# Substitutions in a nanobody against a Planctomycetia transmembrane protein

The target is a transmembrane protein from Planctomycetia, or possibly one domain of it.

Target sequence: MSQRTADEILDASYLEVRAKVLELAAVLDRLDRAPGGKDPSPRRDQLTHAMEMLLAEDPDRAAKVQHWFSRQYDPDWKTNLGVGTPSSK

Starting nanobody, numbered sequentially along the chain: EVQLVESGGGLVQPGGSLRLSCAASGFFFGVYYMYWVRQAPGKGLEWVSEIDRGGDDTKYPQSVRGRFTISRDNAKNTLYLQMNSLRPEDTAVYYCAKPDPGADTPEITEATIVRGQGTLVTVSS

Predicted structure:
Amino acid sequence: MSQRTADEILDASYLEVRAKVLELAAVLDRLDRAPGGKDPSPRRDQLTHAMEMLLAEDPDRAAKVQHWFSRQYDPDWKTNLGVGTPSSK
Amino acid sequence: EVQLVESGGGLVQPGGSLRLSCAASGFFFGVYYMYWVRQAPGKGLEWVSEIDRGGDDTKYPQSVRGRFTISRDNAKNTLYLQMNSLRPEDTAVYYCAKPDPGADTPEITEATIVRGQGTLVTVSS
């Protein structure tokens, strides 16, 4: 019945979330140092956008991020952006 | 949300110079590669310059190499293009562009970038 306070949620989750942040940092560092890491990367841009969504003051972040990654496979999404038609008006 | 506002275009004589600016807002400017692209009348988009996130690595096609210089100021959320030794074939609308995070390929096309309204550069005597 009782709703947890923000402090109670943080007490339960802080170390777990901190570990995930460190894992992301380590992957980004490996990407920066890898051959090709200084080249443009659509998949890295997809992850960057998702991380921007986490920092926004916008509710329902988990659902929105899940929807963001699902959009990569929607063929109607590509048609709406004009993908594959360089001369689209 | 995402806004890219280009400025600095105009009429210039062959051999002249212009400096274009692009004010960015609505996204974290410093974590994306940025581009300049241009579109001459009746033609498709042409990639003109690329700069990495920190401003350290720049790339140009052969048509502008040695004449154009891309730069950025991440503290001001601003992208620049210095254009020197301008030629009539540089006449185009110039666009500031960021990667569309929904794109599947790094190729620079209308479908893979988000661009502003553009600024017209006319090079003519």
């Amino acid at each position: 019945m009782s709703q947890r306070t923000a402090d109670e949620i943080l007490d339960a989750s802080y170390l777990e979330v901190r570990a995930k942040v460190l894992e992301l940092a380590a992957v980004l560092d490996r990407l920066d140092r890898a051959p090709g890491g200084k080249d443009p990367s659509p998949r890295r841009d997809q992850l960057t956008h998702a991380m921007e969504m986490l920092l926004a003051e916008d509710p329902d972040r988990a659902a929105k991020v899940q929807h963001w990654f699902s959009r990569q496979y929607d063929p109607d999404w590509k048609t709406n952006l004009g993908v594959g038609t360089p001369s689209s008006k | 949300e995402v806004q890219l506002v280009e400025s600095g275009g105009g009429l210039v004589q062959p051999g002249g110079s212009l400096r274009l600016s692009c004010a960015a807002s609505g996204f974290f400017f410093g974590v994306y590669y940025m581009y300049w692209v241009r579109q001459a009348p009746g033609k498709g988009l042409e990639w003109v310059s690329e700069i990495d996130r920190g401003g350290d690595d720049t790339k140009y096609p052969q048509s502008v190499r040695g004449r154009f210089t891309i730069s950025r100021d991440n503290a001001k959320n601003t992208l620049y293009l210095q254009m020197n030794s301008l030629r009539p074939e540089d006449t185009a609308v110039y666009y500031c562009a960021k990667p569309d995070p929904g794109a599947d390929t790094p190729e620079i096309t209308e479908a893979t970038i988000v661009r502003g309204q553009g600024t017209l550069v006319t090079v003519s005597s």

Every structure and outcome here reflects how a prediction model sees the interface, and none is a laboratory measurement.

## 1. Position 102

Substituting G to K at position 102, in the binder's CDR3, leaves predicted binding about the same. Lysine adds a long, positively charged side chain, but the model places neither this mutant nor the starting design confidently on the target. The starting design remains the reference, the best design so far, from which each mutant is made.

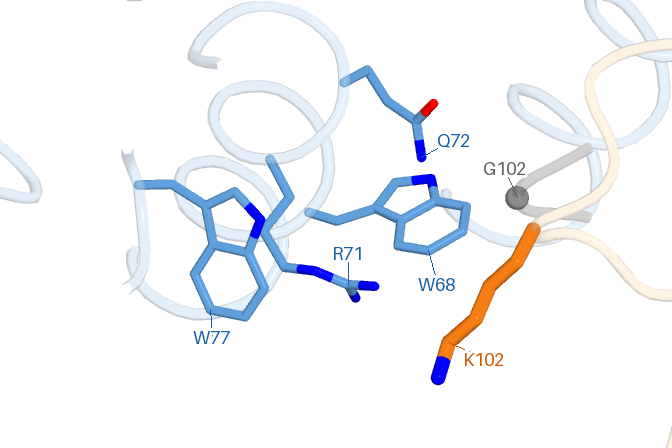
G to K at position 102, with the old residue gray, the new one orange, and target W68, R71, Q72 and W77 blue. Here and below, any dashes link polar atoms that lie close in one sampled model; the discussion ignores those that don't recur across predictions.

## 2. Position 106

P to T at position 106, also in CDR3, is computed to be neutral. Exchanging the rigid proline ring for a small hydroxyl-bearing side chain leaves the binding mode unresolved.

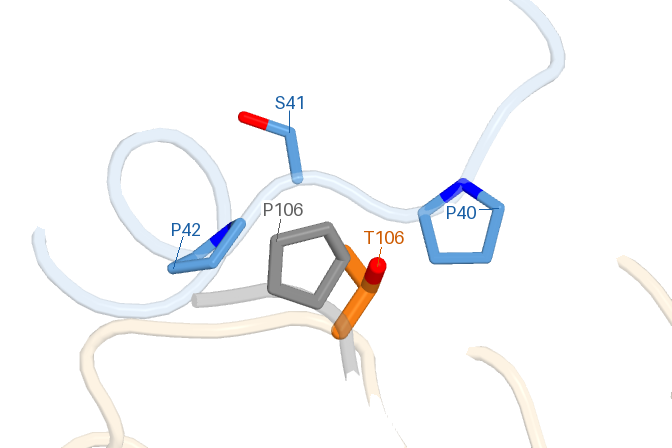
P to T at position 106, with target P40, S41 and P42.

## 3. Positions 99 and 103

With P to H at position 99 and A to V at position 103, the nanobody is about as likely to bind, by the model. Both substitutions enlarge CDR3 side chains without settling it onto the target.

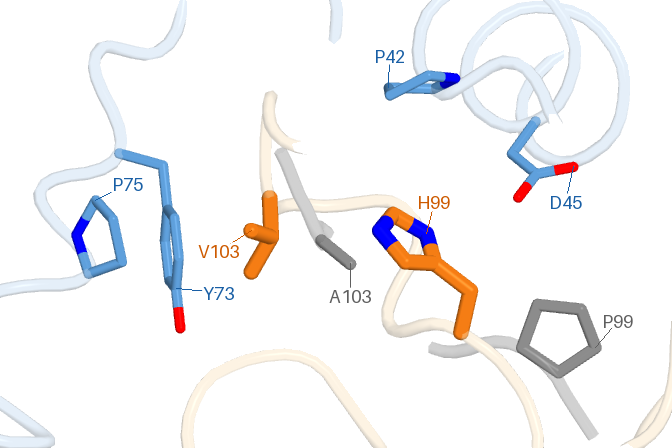
P to H at position 99 and A to V at position 103, with target P42, D45, Y73 and P75.

## 4. Position 102

G to R at position 102 makes little difference to predicted binding. As with lysine, a positive charge here is not enough to define an interface in the starting background.

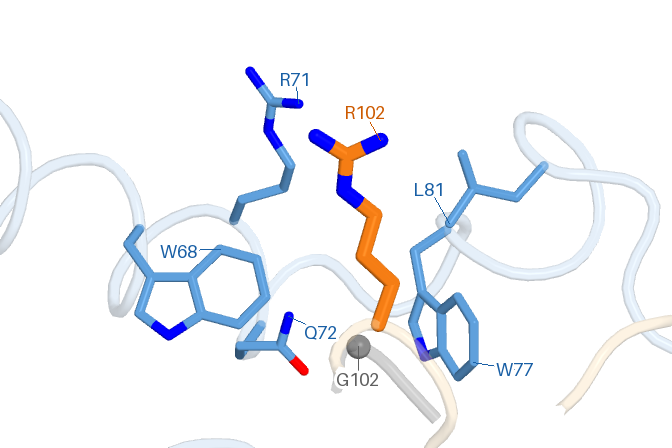
G to R at position 102, with target W68, R71, Q72 and W77.

## 5. Positions 32 and 33

In CDR1, Y to T at position 32 with Y to W at position 33 is computed to be unfavorable. One aromatic side chain is removed and its neighbor enlarged. Without dependable contacts, the two effects cannot be separated.

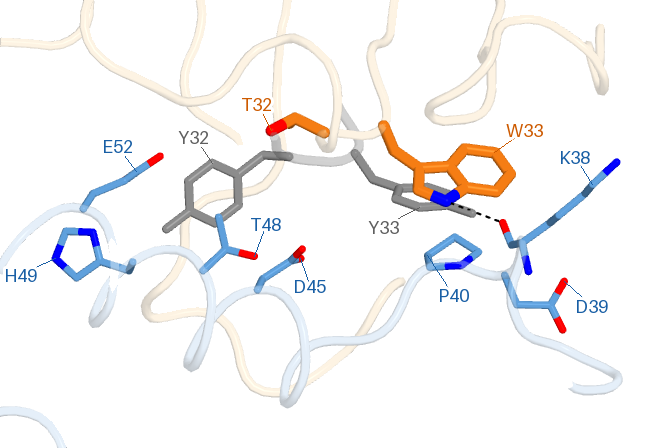
Y to T at position 32 and Y to W at position 33, with target K38, D39, P40, D45, T48 and E52.

## 6. Positions 33 and 105

Pairing Y to W at position 33 with T to P at position 105 gives weaker predicted binding. Proline may restrict the shapes open to CDR3, although the modelled complex is too uncertain to confirm this.

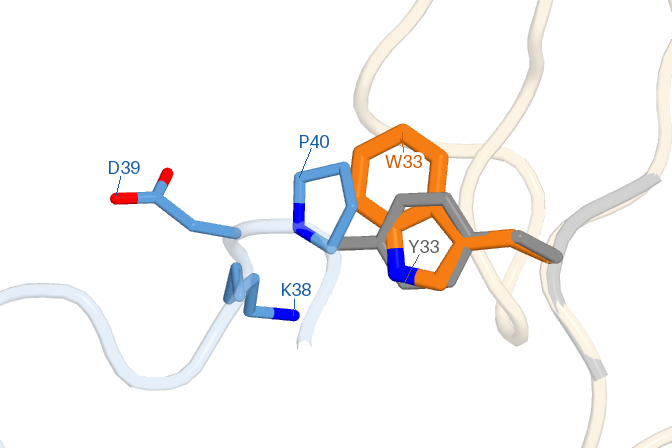
Y to W at position 33, with target K38, D39 and P40 and the old binder laid onto the new pose.

## 7. Position 103

A to M at position 103 makes the nanobody less likely to bind, by the model. A long hydrophobic side chain seems poorly suited to this CDR3 site, but no reliable contact explains why.

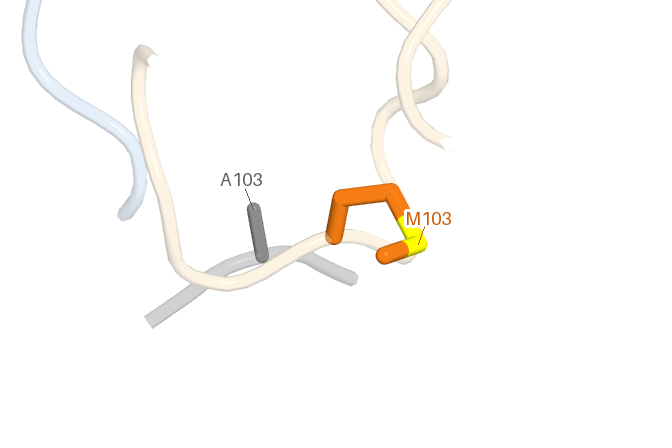
A to M at position 103, with no target residue near enough to draw.

## 8. Positions 53 and 106

R to W at position 53 in CDR2, together with P to L at position 106, is computed to be unfavorable. The pair removes a charge and adds hydrophobic bulk, and the binder's placement stays uncertain.

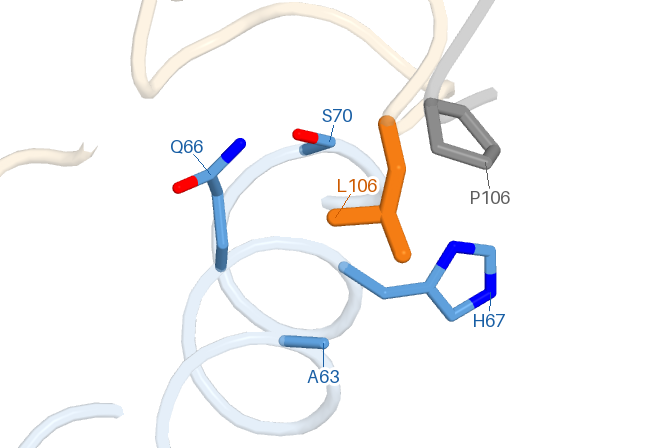
P to L at position 106, with target A63, Q66, H67 and S70 and the old binder superposed on the new pose.

## 9. Position 27

After F to R at position 27, predicted binding is weaker. An aromatic residue here often supports the fold of CDR1, so a charged replacement might disturb the loop. No trustworthy contacts are available to test that idea.

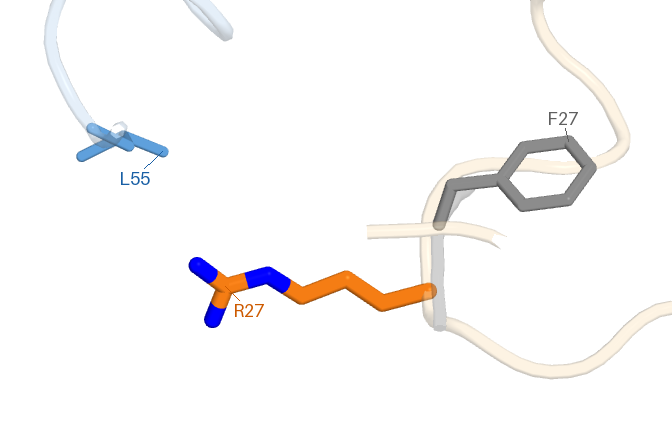
F to R at position 27, with target L55 and the old binder overlaid on the new pose.

## 10. Positions 32, 33 and 111

The mutant carrying Y to N at position 32, Y to R at position 33 and A to T at position 111 is less likely to bind, by the model. Losing both CDR1 tyrosines may cost packing surface, but the CDR3 change could also contribute, and the interface remains undefined.

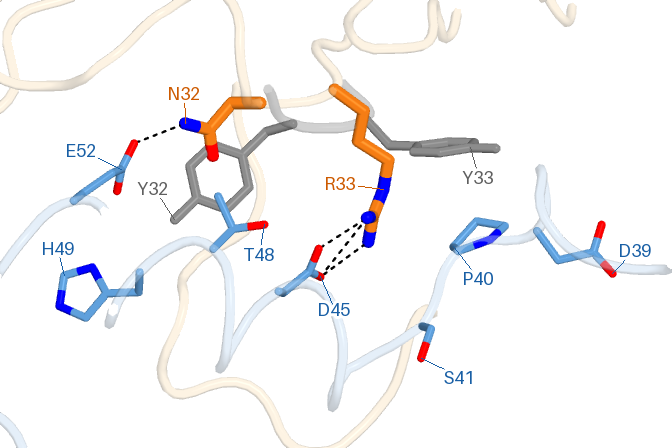
Y to N at position 32 and Y to R at position 33, with target D39, P40, D45, T48 and E52.

## 11. Position 102

G to A at position 102 leaves predicted binding essentially unchanged. The starting design apparently tolerates both a methyl group and long basic side chains here, though none anchors it.

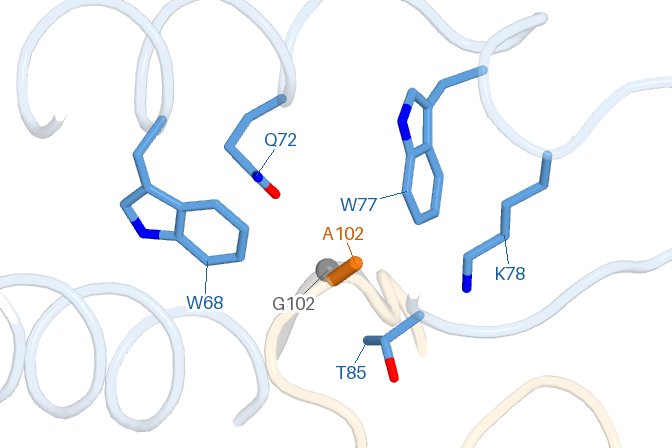
G to A at position 102, with target W68, Q72, W77 and K78.

## 12. Positions 102, 103 and 105

Combining G to D at position 102, A to S at position 103 and T to S at position 105 is computed to be unfavorable. CDR3 becomes more polar and more acidic, but with no settled binding mode the loss cannot be traced to one residue.

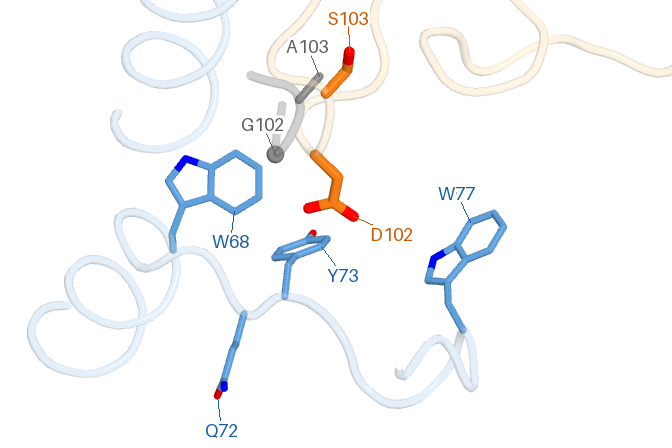
G to D at position 102 and A to S at position 103, with target W68, Q72, Y73 and W77.

## 13. Positions 31, 33 and 102

V to S at position 31, Y to W at position 33 and G to P at position 102 together weaken predicted binding. Replacing the most flexible residue with the most constrained could distort CDR3, though the uncertain structure leaves this a conjecture.

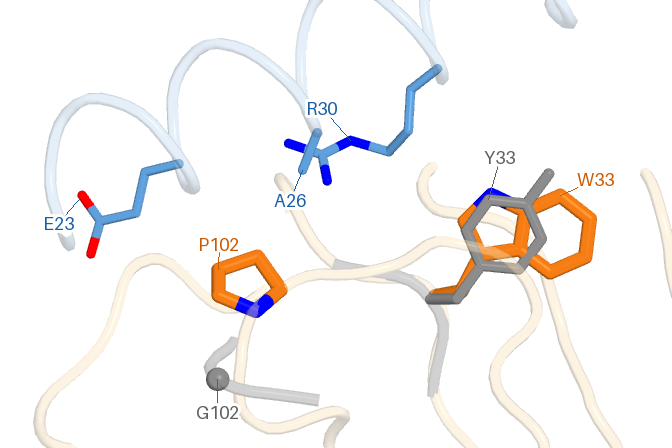
Y to W at position 33 and G to P at position 102, with target E23, A26 and R30 and the old binder laid onto the new pose.

## 14. Positions 53, 104 and 111

With R to N at position 53, D to S at position 104 and A to R at position 111, the nanobody is less likely to bind, by the model. Charge is redistributed across CDR2 and CDR3, and no firm contacts account for the result. The starting design is still the reference.

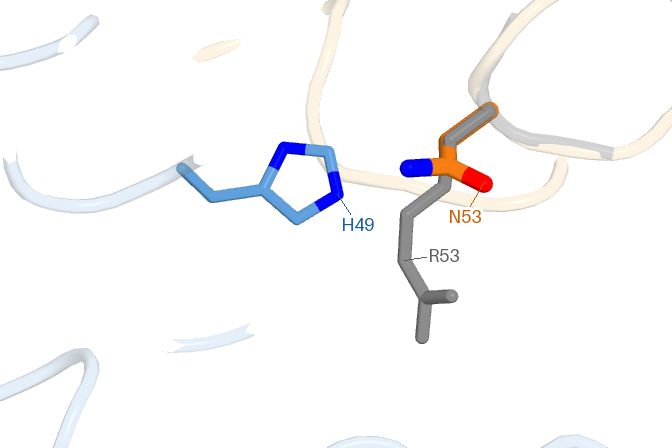
R to N at position 53, with target H49 and the old binder superposed on the new pose.

## 15. Position 33

Y to W at position 33, made alone, gives stronger predicted binding, and this mutant becomes the reference. Whereas binder Y33 has no assignable contacts, W33 lies against target loop residues K38, D39 and P40 and forms a hydrogen bond to the K38 backbone.

The indole plausibly suits this loop because it offers a broad face for packing and an NH that can donate to a backbone carbonyl. Mutants 5, 6 and 13 contain the same tryptophan, so their losses probably stem from the accompanying substitutions, alone or in combination with it.

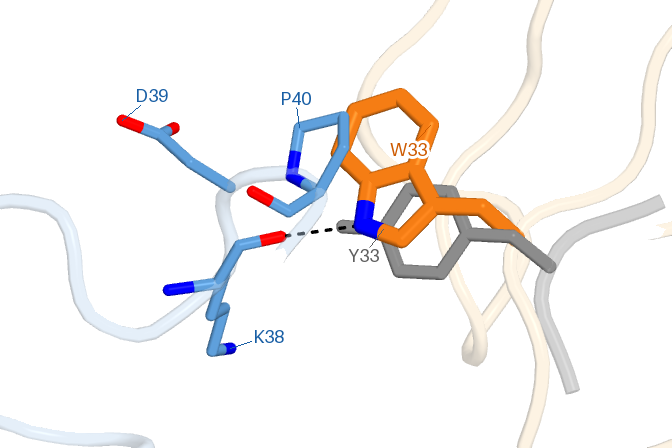
Y to W at position 33, with target K38, D39 and P40.

## 16. Positions 31 and 102

Adding V to S at position 31 and G to K at position 102 makes the nanobody far more likely to bind, by the model. Both join W33 in the new reference.

Binder G102 only grazes target W68, Q72 and K78, whereas K102 rests against target W68 and R71. The lysine's hydrocarbon stem may pack well enough to offset the nearby positive charge of R71. In CDR1, binder V31 sits against target T48, while the smaller S31 just brushes D45 and T48. Elsewhere, binder R53 loses its hydrogen bond to the target K38 backbone, and binder D57 is no longer close to the similarly charged target D39.

The same lysine is neutral in mutant 1, so any benefit may require S31, or a binder already positioned by W33. Neither new substitution is tested alone in this background, so the gain belongs to the pair.

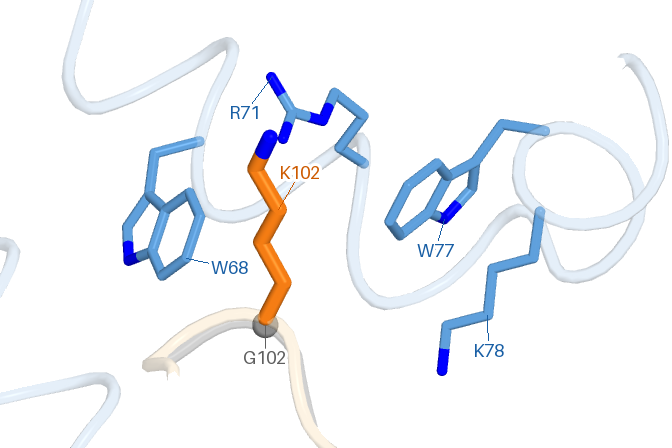
G to K at position 102, with target W68, R71, W77 and K78.

## 17. Positions 50, 100 and 106

E to G at position 50, D to N at position 100 and P to T at position 106 are jointly computed to be favorable, and all are kept. Binder P106 lies against target P42, while T106 reaches both P40 and P42, extending contact with the stretch that binder W33 engages.

Binder positions 50 in CDR2 and 100 in CDR3 make no persistent target contact before or after, so removing their negative charges may act through loop shape or overall electrostatics. Binder D57 again approaches target D39, a possible repulsion. Threonine alone is neutral in mutant 2, and its share of this gain is unknown.

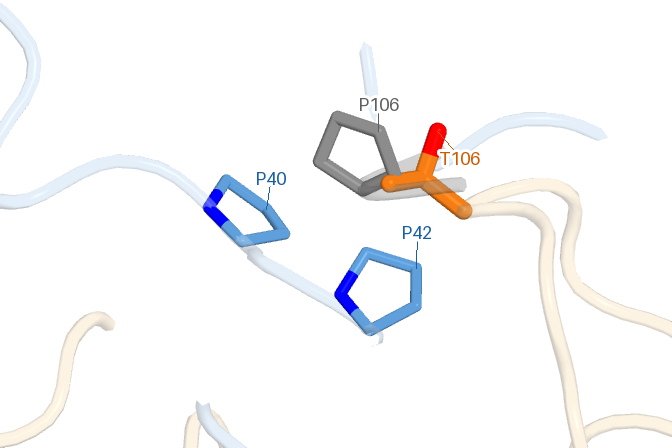
P to T at position 106, with target P40 and P42.

## What the target asks of a binder

Mutant 17 is the best design overall. Its predicted binding is far stronger than that of the starting nanobody, and its interface is modelled with moderate confidence.

Final sequence: EVQLVESGGGLVQPGGSLRLSCAASGFFFGSYWMYWVRQAPGKGLEWVSGIDRGGDDTKYPQSVRGRFTISRDNAKNTLYLQMNSLRPEDTAVYYCAKPNPKADTTEITEATIVRGQGTLVTVSS

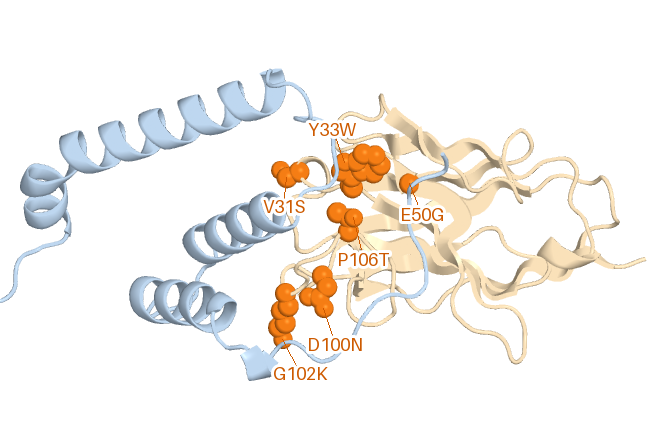
The whole final complex, with the target pale blue, the binder pale orange and side chains that differ from the start as orange spheres.

The predictions favor a binder that spans the target's G37 to S41 loop and the adjoining helices. At the loop, binder W33 supplies a large aromatic surface and a hydrogen bond, and is the only substitution shown to help by itself. Binder D52 and D56 form salt bridges with target K38, binder R53 hydrogen-bonds to the backbone of target G37 and D39, and the compact binder T106 meets target P40 and P42.

On the helices, binder aromatics F28 and Y32 together cover target D45, T48, E52 and L55, and both hydrogen-bond to E52, F28 through its backbone. Binder P99 and P101 add packing against target D45, H49 and W68, and the long side chain of binder K102 also meets W68.

The predictions therefore favor keeping these side chains, with S31 and K102 as one set and G50, N100 and T106 as another. In the starting background they disfavor arginine at position 27 and methionine at position 103. They also disfavor the tested combinations that replace binder Y32 or R53, put proline at position 102 or 105, or put aspartate at position 102, although none of those changes is tested alone.